How can a small protein cover a helical surface whose hydrophobic side chains lie among acidic ones? That is the problem posed by this site on a RidA family protein from Streptomyces.

Target sequence: MSSDAVRRISSGGPYEDAIGYSRAVRLPNGLVLVSGCTAADGGGPYDQAVAAFGVAFDALAQAGLGPEHVVRTRMYITHARDVDDVGRAHKELFDAVRPAASMIIVSGFVDPGMVVEVEVEAFGPVGEESA

Starting minibinder, 94 residues: RRLRGRLVEVKPEDVKPKEGDFDVHAIVPIPVKDPDDPPLVLVRFSLLSEPGKKRYAILRRVSEEEDGEWFSGELSGKEYTPLATRSLVERLFR

Modelled complex:
Amino acid sequence: MSSDAVRRISSGGPYEDAIGYSRAVRLPNGLVLVSGCTAADGGGPYDQAVAAFGVAFDALAQAGLGPEHVVRTRMYITHARDVDDVGRAHKELFDAVRPAASMIIVSGFVDPGMVVEVEVEAFGPVGEESA
Amino acid sequence: RRLRGRLVEVKPEDVKPKEGDFDVHAIVPIPVKDPDDPPLVLVRFSLLSEPGKKRYAILRRVSEEEDGEWFSGELSGKEYTPLATRSLVERLFR
């Protein structure tokens, strides 16, 4: 095994220090866990889902992975009527990849304008990471 | 960010595309099921009118012409502006 350490990835956001979390972590076995991503720039549920997955993909890129490595998604939504819009975003992004997926209705998020949050788990080949 | 661009909504039969009022910050290739399917990308961009707001859109090529339109993820396109020119997308898919 070339590395036994968990690598922690930061996006530079202020809440990482305030709450004590990482944008993503990469395990020595090649698993990458991405923290919940939202995008509070407005738009409807489809737009928010696309943006949220975009934030997750930015984090995956820092771990050396891309959408093709995603094995698990979780979509948290605040309204059941938004299932089709969020599901459409997920299908457009992942129809070729086909990760394990969940869509879950929750009571809300930290920012009241947010209607979608997503989590992503990815798995990639462990290269020479002894450094 | 390497690419600056503008994108207008175009149809293959009407006009040559022009750059829109946006700046592209990242392009992420999205896997497609069939290699013969049109290319698919997720683009991070900002509008020139709101340069601090990050926006994301999924673009799919919808024309075989070199200047073909790219549309964000709705078939109608009513809520989205096409975000890429042929030259931007060709760099991604070469």
């Amino acid at each position: 095994m070339s590395s036994d350490a968990v690598r922690r990835i930061s996006s530079g956001g202020p809440y990482e220090d305030a709450i004590g979390y990482s944008r993503a972590v990469r395990l020595p076995n090649g698993l990458v866990l991405v923290s919940g991503c939202t995008a509070a720039d407005g738009g409807g549920p489809y737009d928010q889902a696309v943006a949220a997955f975009g934030v997750a993909f930015d984090a995956l890129a820092q771990a050396g992975l891309g959408p093709e490595h995603v094995v698990r998604t979780r979509m948290y939504i605040t309204h059941a009527r938004d299932v089709d819009d969020v599901g459409r975003a997920h299908k457009e992004l992942f129809d070729a990849v086909r990760p394990a997926a969940s869509m879950i209705i929750v009571s809300g998020f930290v920012d009241p304008g947010m209607v979608v949050e997503v989590e992503v788990e990815a798995f990639g080949p462990v290269g020479e990471e002894s450094a | 960010r390497r690419l600056r661009g503008r994108l207008v909504e175009v149809k293959p039969e009407d006009v040559k595309p022009k750059e829109g009022d946006f700046d592209v910050h990242a392009i992420v290739p999205i896997p497609v099921k069939d290699p013969d399917d049109p290319p698919l990308v997720l683009v991070r961009f900002s509008l020139l009118s709101e340069p601090g707001k990050k926006r994301y859109a999924i673009l799919r090529r919808v024309s075989e012409e070199e200047d073909g339109e790219w549309f964000s993820g709705e078939l109608s396109g009513k809520e989205y502006t096409p975000l890429a020119t042929r030259s931007l997308v060709e760099r991604l898919f070469r």

All structures and binding outcomes here come from computed models of the complex, not from measurement. Each design makes replacements in the current lead, initially the starting minibinder.

## Design 1

Problem: Binder Val28 touches target Pro67, while binder Leu83 and Glu90 make no steady contact. What does V28M+L83K+E90R do?

Solution: It is predicted to bind more tightly and becomes the current lead. Met28 reaches target Phe57 as well as Pro67. The extra hydrophobic contact may help, though its effect is not isolated.

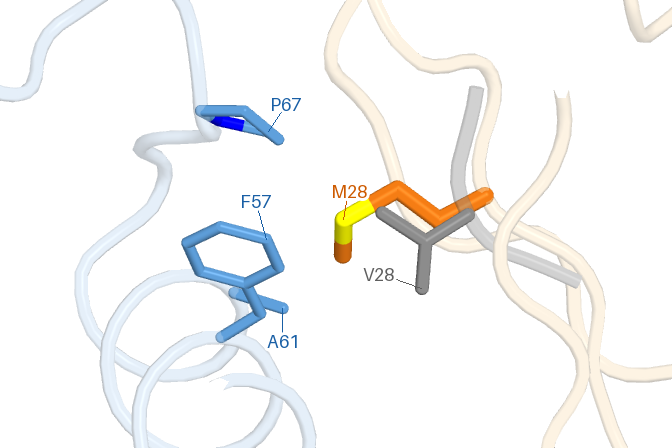
V28M beside target Phe57, Ala61 and Pro67, with the old side chain gray, the new orange and target residues blue. These views use one predicted model apiece and draw its polar contacts as dashes; the description keeps to bonds found in a majority of the models.

## Design 2

Problem: Binder Arg44 forms a salt bridge with target Asp58. What follows from R44M?

Solution: The design is predicted to bind more weakly. Met44 only grazes Asp58, the binder shifts, and its Tyr56 loses a hydrogen bond to that carboxylate. Leaving the charge without partners is probably costly.

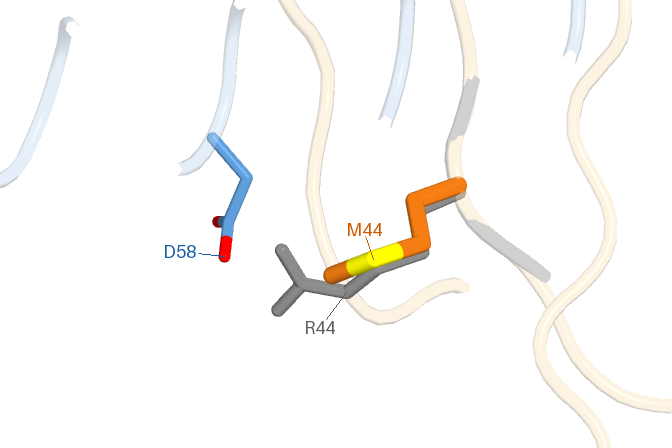
R44M beside target Asp58.

## Design 3

Problem: Binder Leu3, Glu19 and Pro82 lack steady target contacts. How does L3V+E19D+P82V fare?

Solution: Predicted to bind far more tightly, it becomes the current lead. The new residues also lack steady contacts, leaving the gain unexplained.

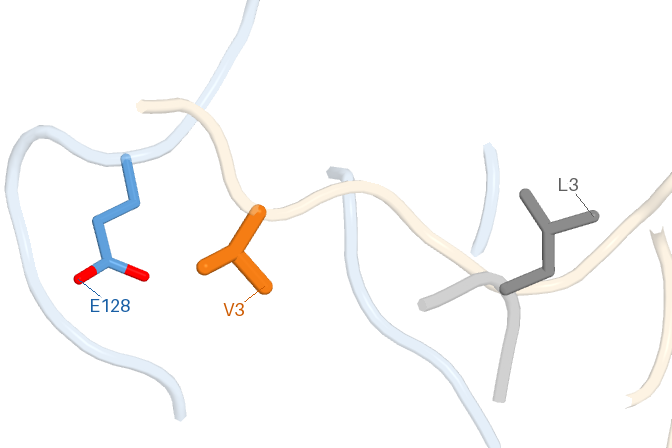
L3V near target Glu128, with the old binder overlaid on the new pose.

## Design 4

Problem: Binder Arg44 still pairs with target Asp58. What about R44S?

Solution: Predicted binding barely changes, so the current lead stays. Ser44 loses contact, but binder Lys54 takes up a salt bridge with Asp58, plausibly compensating.

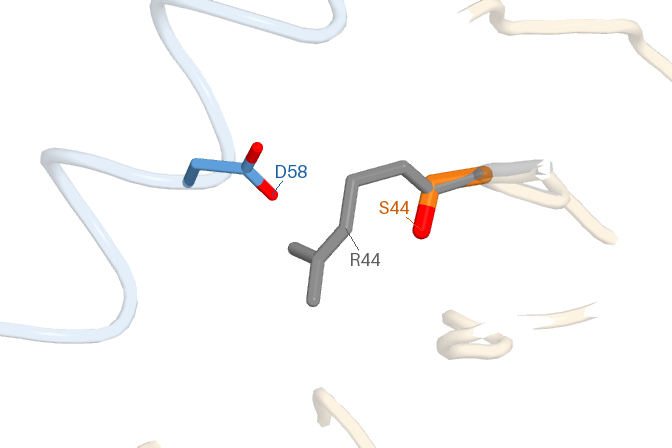
R44S near target Asp58.

## Design 5

Problem: Binder Tyr56 covers target Ala51, Gly54 and Val55 and hydrogen-bonds to Asp58. Binder Arg4 and Leu40 graze target Ala131 and Glu92, respectively. What does R4V+L40N+Y56P do?

Solution: This design is predicted to bind far more weakly. Pro56 touches only target Ala51, and Val4 and Asn40 make no steady contact. Losing the aromatic ring may hurt, and proline may also disturb the strand.

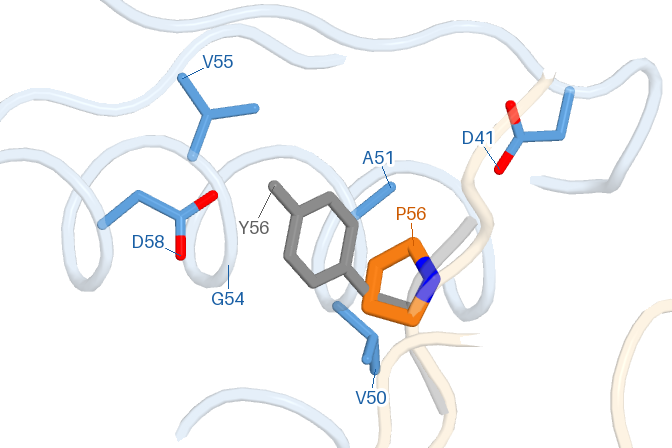
Y56P with target Ala51, Gly54, Val55 and Asp58.

## Design 6

Problem: Binder Tyr56 lies along the target helix, Leu75 touches target Asp47, and binder Asp19 has no steady partner. How does D19V+Y56R+L75S compare?

Solution: It is predicted to bind far more weakly. Arg56 hydrogen-bonds to the backbone of target Asp41, while Val19 and Ser75 lack contacts. The binder moves, and its Ile58 leaves target Val50 and Leu93. The replacements together seem to unseat it.

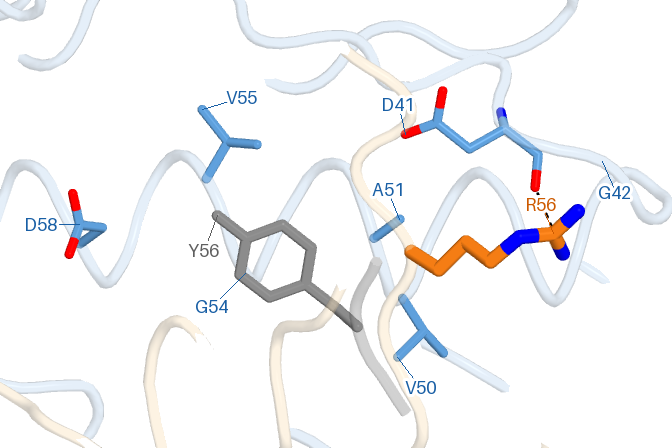
Y56R with target Asp41, Val50, Gly54 and Asp58.

## Design 7

Problem: Binder Met28 touches target Phe57 and Pro67, Arg44 pairs with target Asp58, and Ile58 meets target Val50, Glu92 and Leu93. What comes of M28L+R44K+I58M?

Solution: Predicted binding is similar, and the current lead stands. Each new residue keeps the same partners, probably because charge and hydrophobic character are conserved.

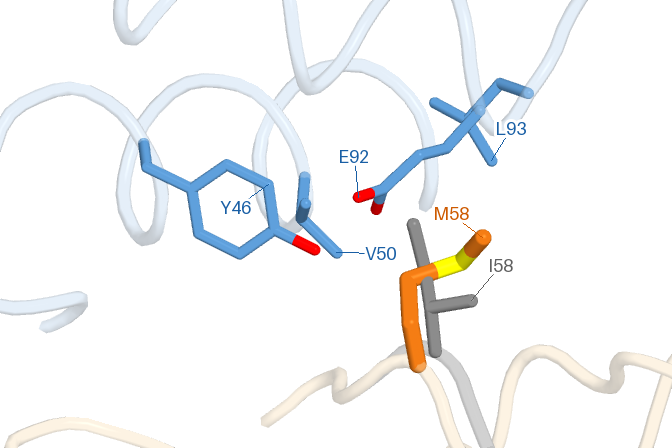
I58M among target Tyr46, Val50, Glu92 and Leu93.

## Design 8

Problem: From a binder strand, Leu42 rests against target Phe57. What does L42T do?

Solution: The design is predicted to bind about as tightly and is set aside. Thr42 merely brushes target Phe57 and Leu93, suggesting that close packing here is dispensable.

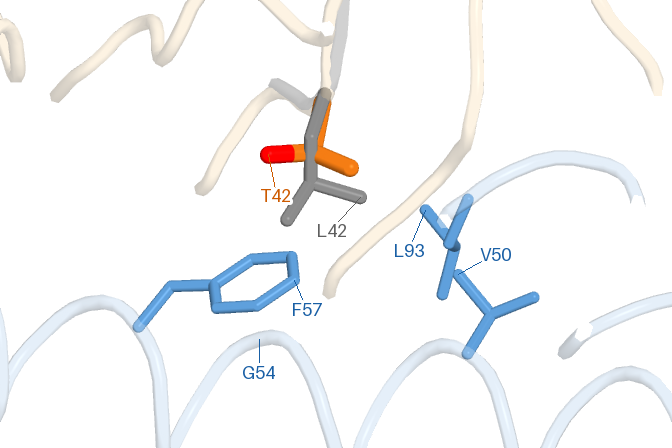
L42T near target Phe57 and Leu93.

## Design 9

Problem: Binder Met28, also on a strand, spans target Phe57 and Pro67. How does M28W fare?

Solution: Modelled binding holds level, so methionine stays. Trp28 keeps both contacts and adds target Asp58, but the extra bulk apparently offers little.

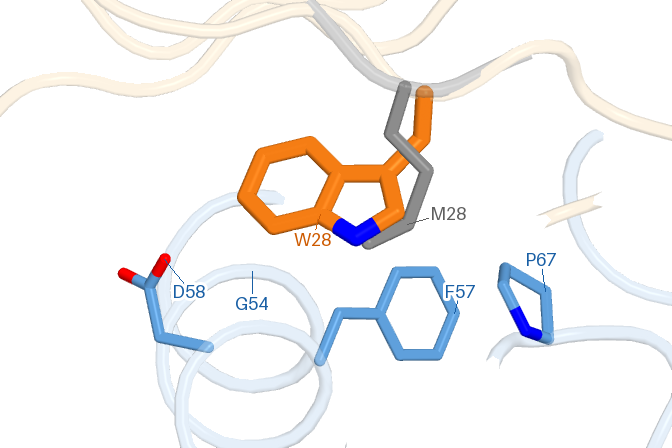
M28W with target Phe57, Asp58 and Pro67.

## Design 10

Problem: Binder Tyr56 covers the target helix and hydrogen-bonds to its Asp58; binder Val3 and Ala84 have no steady partners. What about V3L+Y56R+A84L?

Solution: Little changes in predicted binding, and the current lead remains. Leu3 grazes target Glu68, and Leu84 makes no steady contact. Arg56 covers target Ala51, Gly54 and Val55 and forms a salt bridge with Asp58. Arginine can apparently stand in for tyrosine, so Design 6's loss probably involves its accompanying replacements.

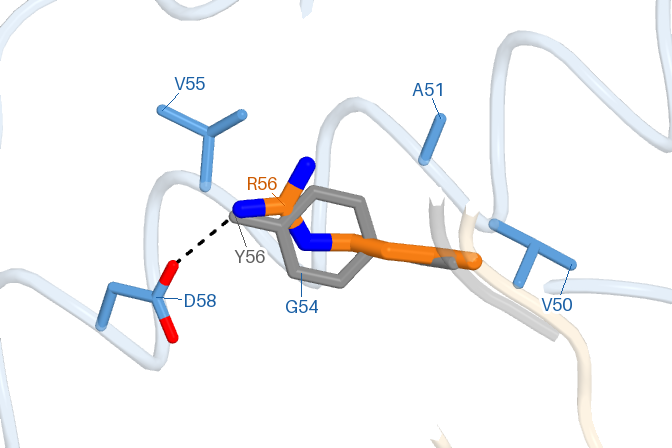
Y56R with target Ala51, Gly54, Val55 and Asp58.

## Design 11

Problem: Arg6, in a binder loop, has no steady target contact. What does R6W do?

Solution: It is predicted to bind about equally well and is not kept. Trp6 lies against target Gly66, Pro67 and Glu68, hydrogen-bonding to the last. Added contact at this edge seems to bring no net benefit.

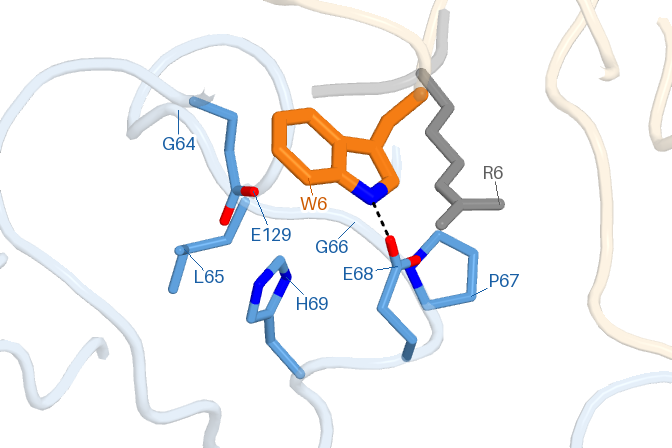
R6W beside target Gly66, Pro67 and Glu68.

## Design 12

Problem: Asp23 sits on a binder strand without a steady target partner. What follows from D23E?

Solution: The design is predicted to bind more tightly and takes over as the current lead. Glu23 has no steady partner either, so direct contacts offer no explanation.

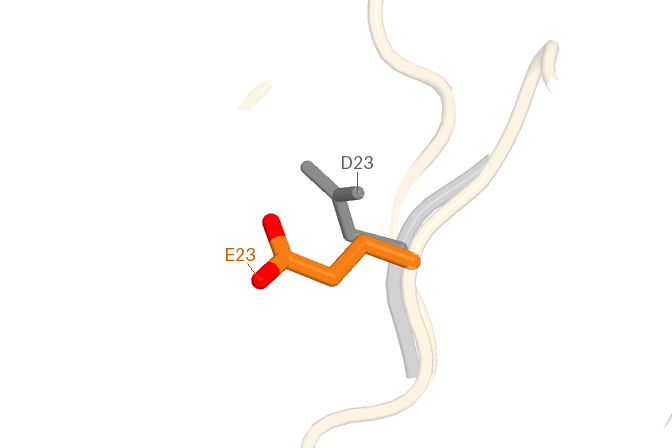
D23E, with no target residue near enough to draw.

## Design 13

Problem: Binder Arg4 now pairs with target Glu128, Tyr56 covers the helix and hydrogen-bonds to target Asp58, and Leu75 touches target Asp47. How does R4K+Y56Q+L75I compare?

Solution: This combination is predicted to bind far more weakly. Lys4 just brushes target Glu68, Gln56 touches only target Gly54, and Ile75 retains target Asp47. Binder Arg6 and Leu7 also lose contacts. Reduced helix coverage and lost polar bonds may both contribute.

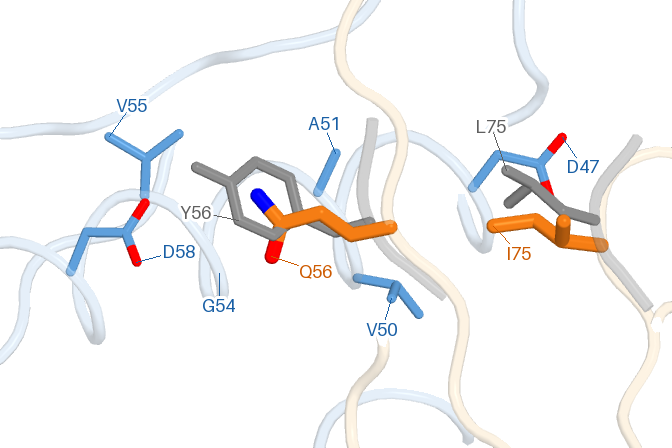
Y56Q+L75I with target Asp47, Gly54 and Asp58.

## Design 14

Problem: Binder loop residue Lys33 touches target Asp95 and Ala96, near the like charge of target Arg98. What does K33Q do?

Solution: Predicted binding is essentially unchanged, so lysine stays. Gln33 only skims all three residues; reduced repulsion may offset reduced packing.

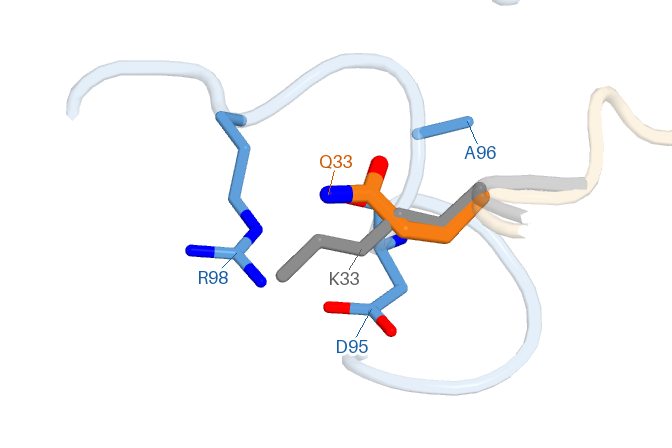
K33Q near target Asp95, Ala96 and Arg98.

## Design 15

Problem: Binder Leu42 contacts target Phe57. What about L42M?

Solution: The design is predicted to bind much like the current lead, which stays. Met42 adds target Gly54, while binder Tyr56 trades packing against target Val50 for Asp58. Position 42 appears tolerant.

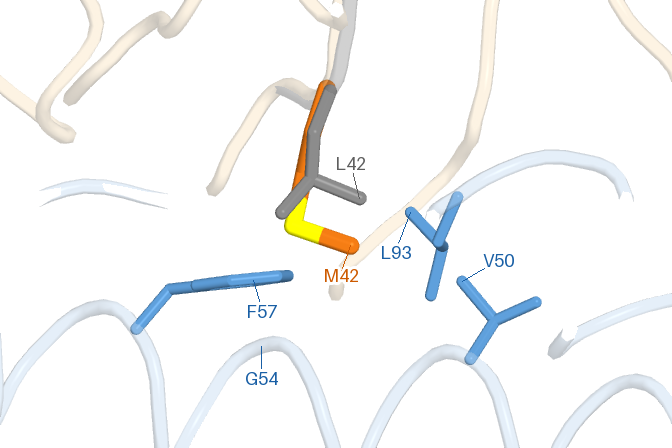
L42M with target Val50, Gly54, Phe57 and Leu93.

## Design 16

Problem: Binder Lys33 still meets target Asp95 and Ala96, close to Arg98. How does K33V fare?

Solution: Computed binding hardly moves, and the replacement is dropped. Val33 keeps both contacts without the charge, but binder Pro31 loses target Val97 and Tyr56 loses target Val50. These effects may cancel, or the repulsion may be minor.

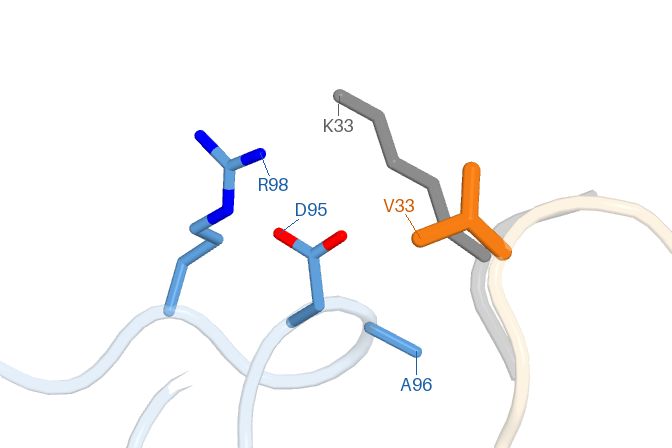
K33V beside target Asp95, Ala96 and Arg98.

## Design 17

Problem: Binder Arg6 now touches target Ala61 and Gly64 and hydrogen-bonds to Ser130. Binder Tyr56 spans the helix to target Asp58, and Leu75 meets target Asp47. What comes of R6L+Y56T+L75Y?

Solution: It is predicted to bind more weakly. Leu6 moves to target Gly66 and Pro67, and Tyr75 adds hydrogen bonds to the backbone of target Asp41 and Gly42. Thr56 reaches only target Val50 and Ala51, a loss that may outweigh the new bonds.

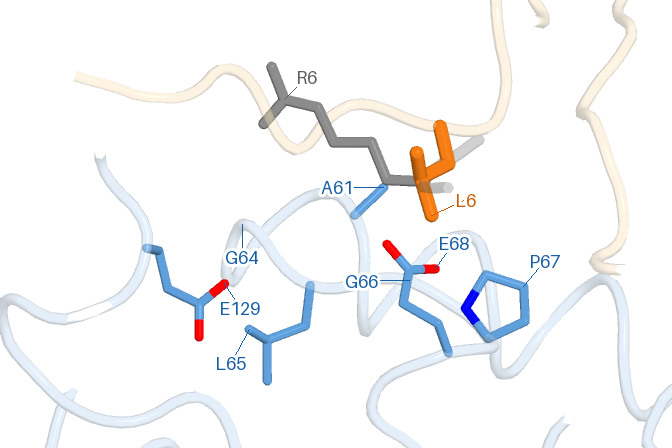
R6L near target Ala61, Gly64, Gly66 and Pro67.

## Design 18

Problem: Binder Leu7 touches target Phe57 and Asp58, Met28 meets target Phe57 and Pro67, and Arg44 pairs with target Asp58. What does L7S+M28A+R44S do?

Solution: The result is predicted to bind more weakly. Ser7 grazes target Asp58 and Ala61, while Ala28 and Ser44 lose steady contact. R44S alone is tolerated in Design 4, so uncovering target Phe57 is a plausible cause.

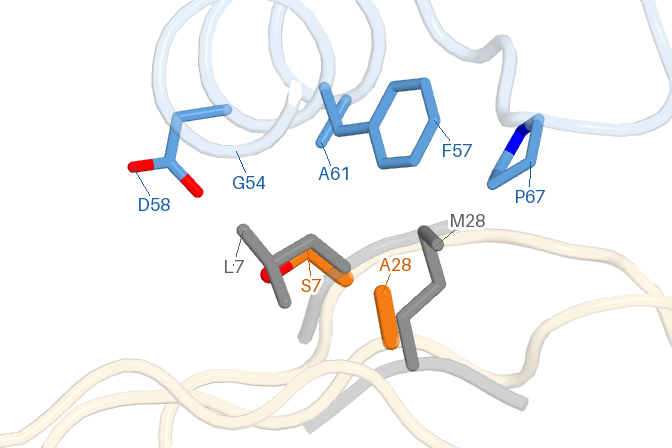
L7S+M28A with target Phe57, Asp58, Ala61 and Pro67.

## What this target wants

The best overall is Design 12, which carries L3V+E19D+D23E+V28M+P82V+L83K+E90R and is predicted to bind far more tightly than the start.

Final sequence: RRVRGRLVEVKPEDVKPKDGDFEVHAIMPIPVKDPDDPPLVLVRFSLLSEPGKKRYAILRRVSEEEDGEWFSGELSGKEYTVKATRSLVRRLFR

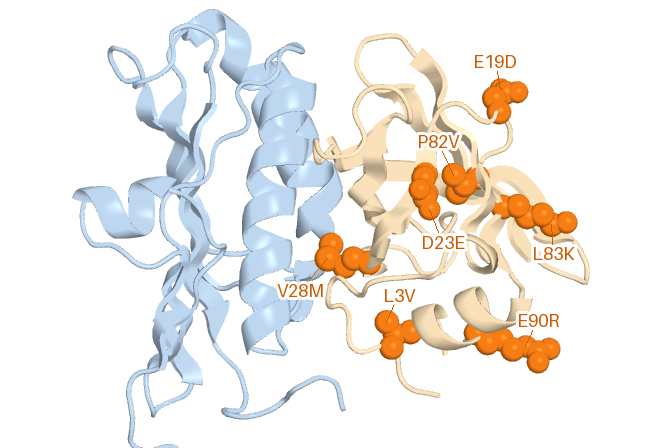
The final complex, with the target pale blue, the binder pale orange and side chains that differ from the start as orange spheres.

The predictions favor hydrophobic cover for target Phe57 and Pro67, supplied by binder Leu7, Pro31 and a sizeable residue at position 28, where methionine, leucine and tryptophan all serve. Target Val50 and Leu93 suit isoleucine or methionine at binder position 58. Binder position 56 does best with a side chain that lies across target Gly54 and reaches Asp58: tyrosine or, in some settings, arginine. That aspartate also favors a positive partner, such as arginine or lysine at binder position 44. Binder positions 33 and 42 are more forgiving.

The models argue against leaving target Asp58 unpaired, shrinking several side chains around target Phe57 together, or placing proline, glutamine or threonine at binder position 56, though those three appear only alongside other replacements. Of the retained replacements, only V28M makes steady target contact, so predicted gains can also come from positions outside the interface.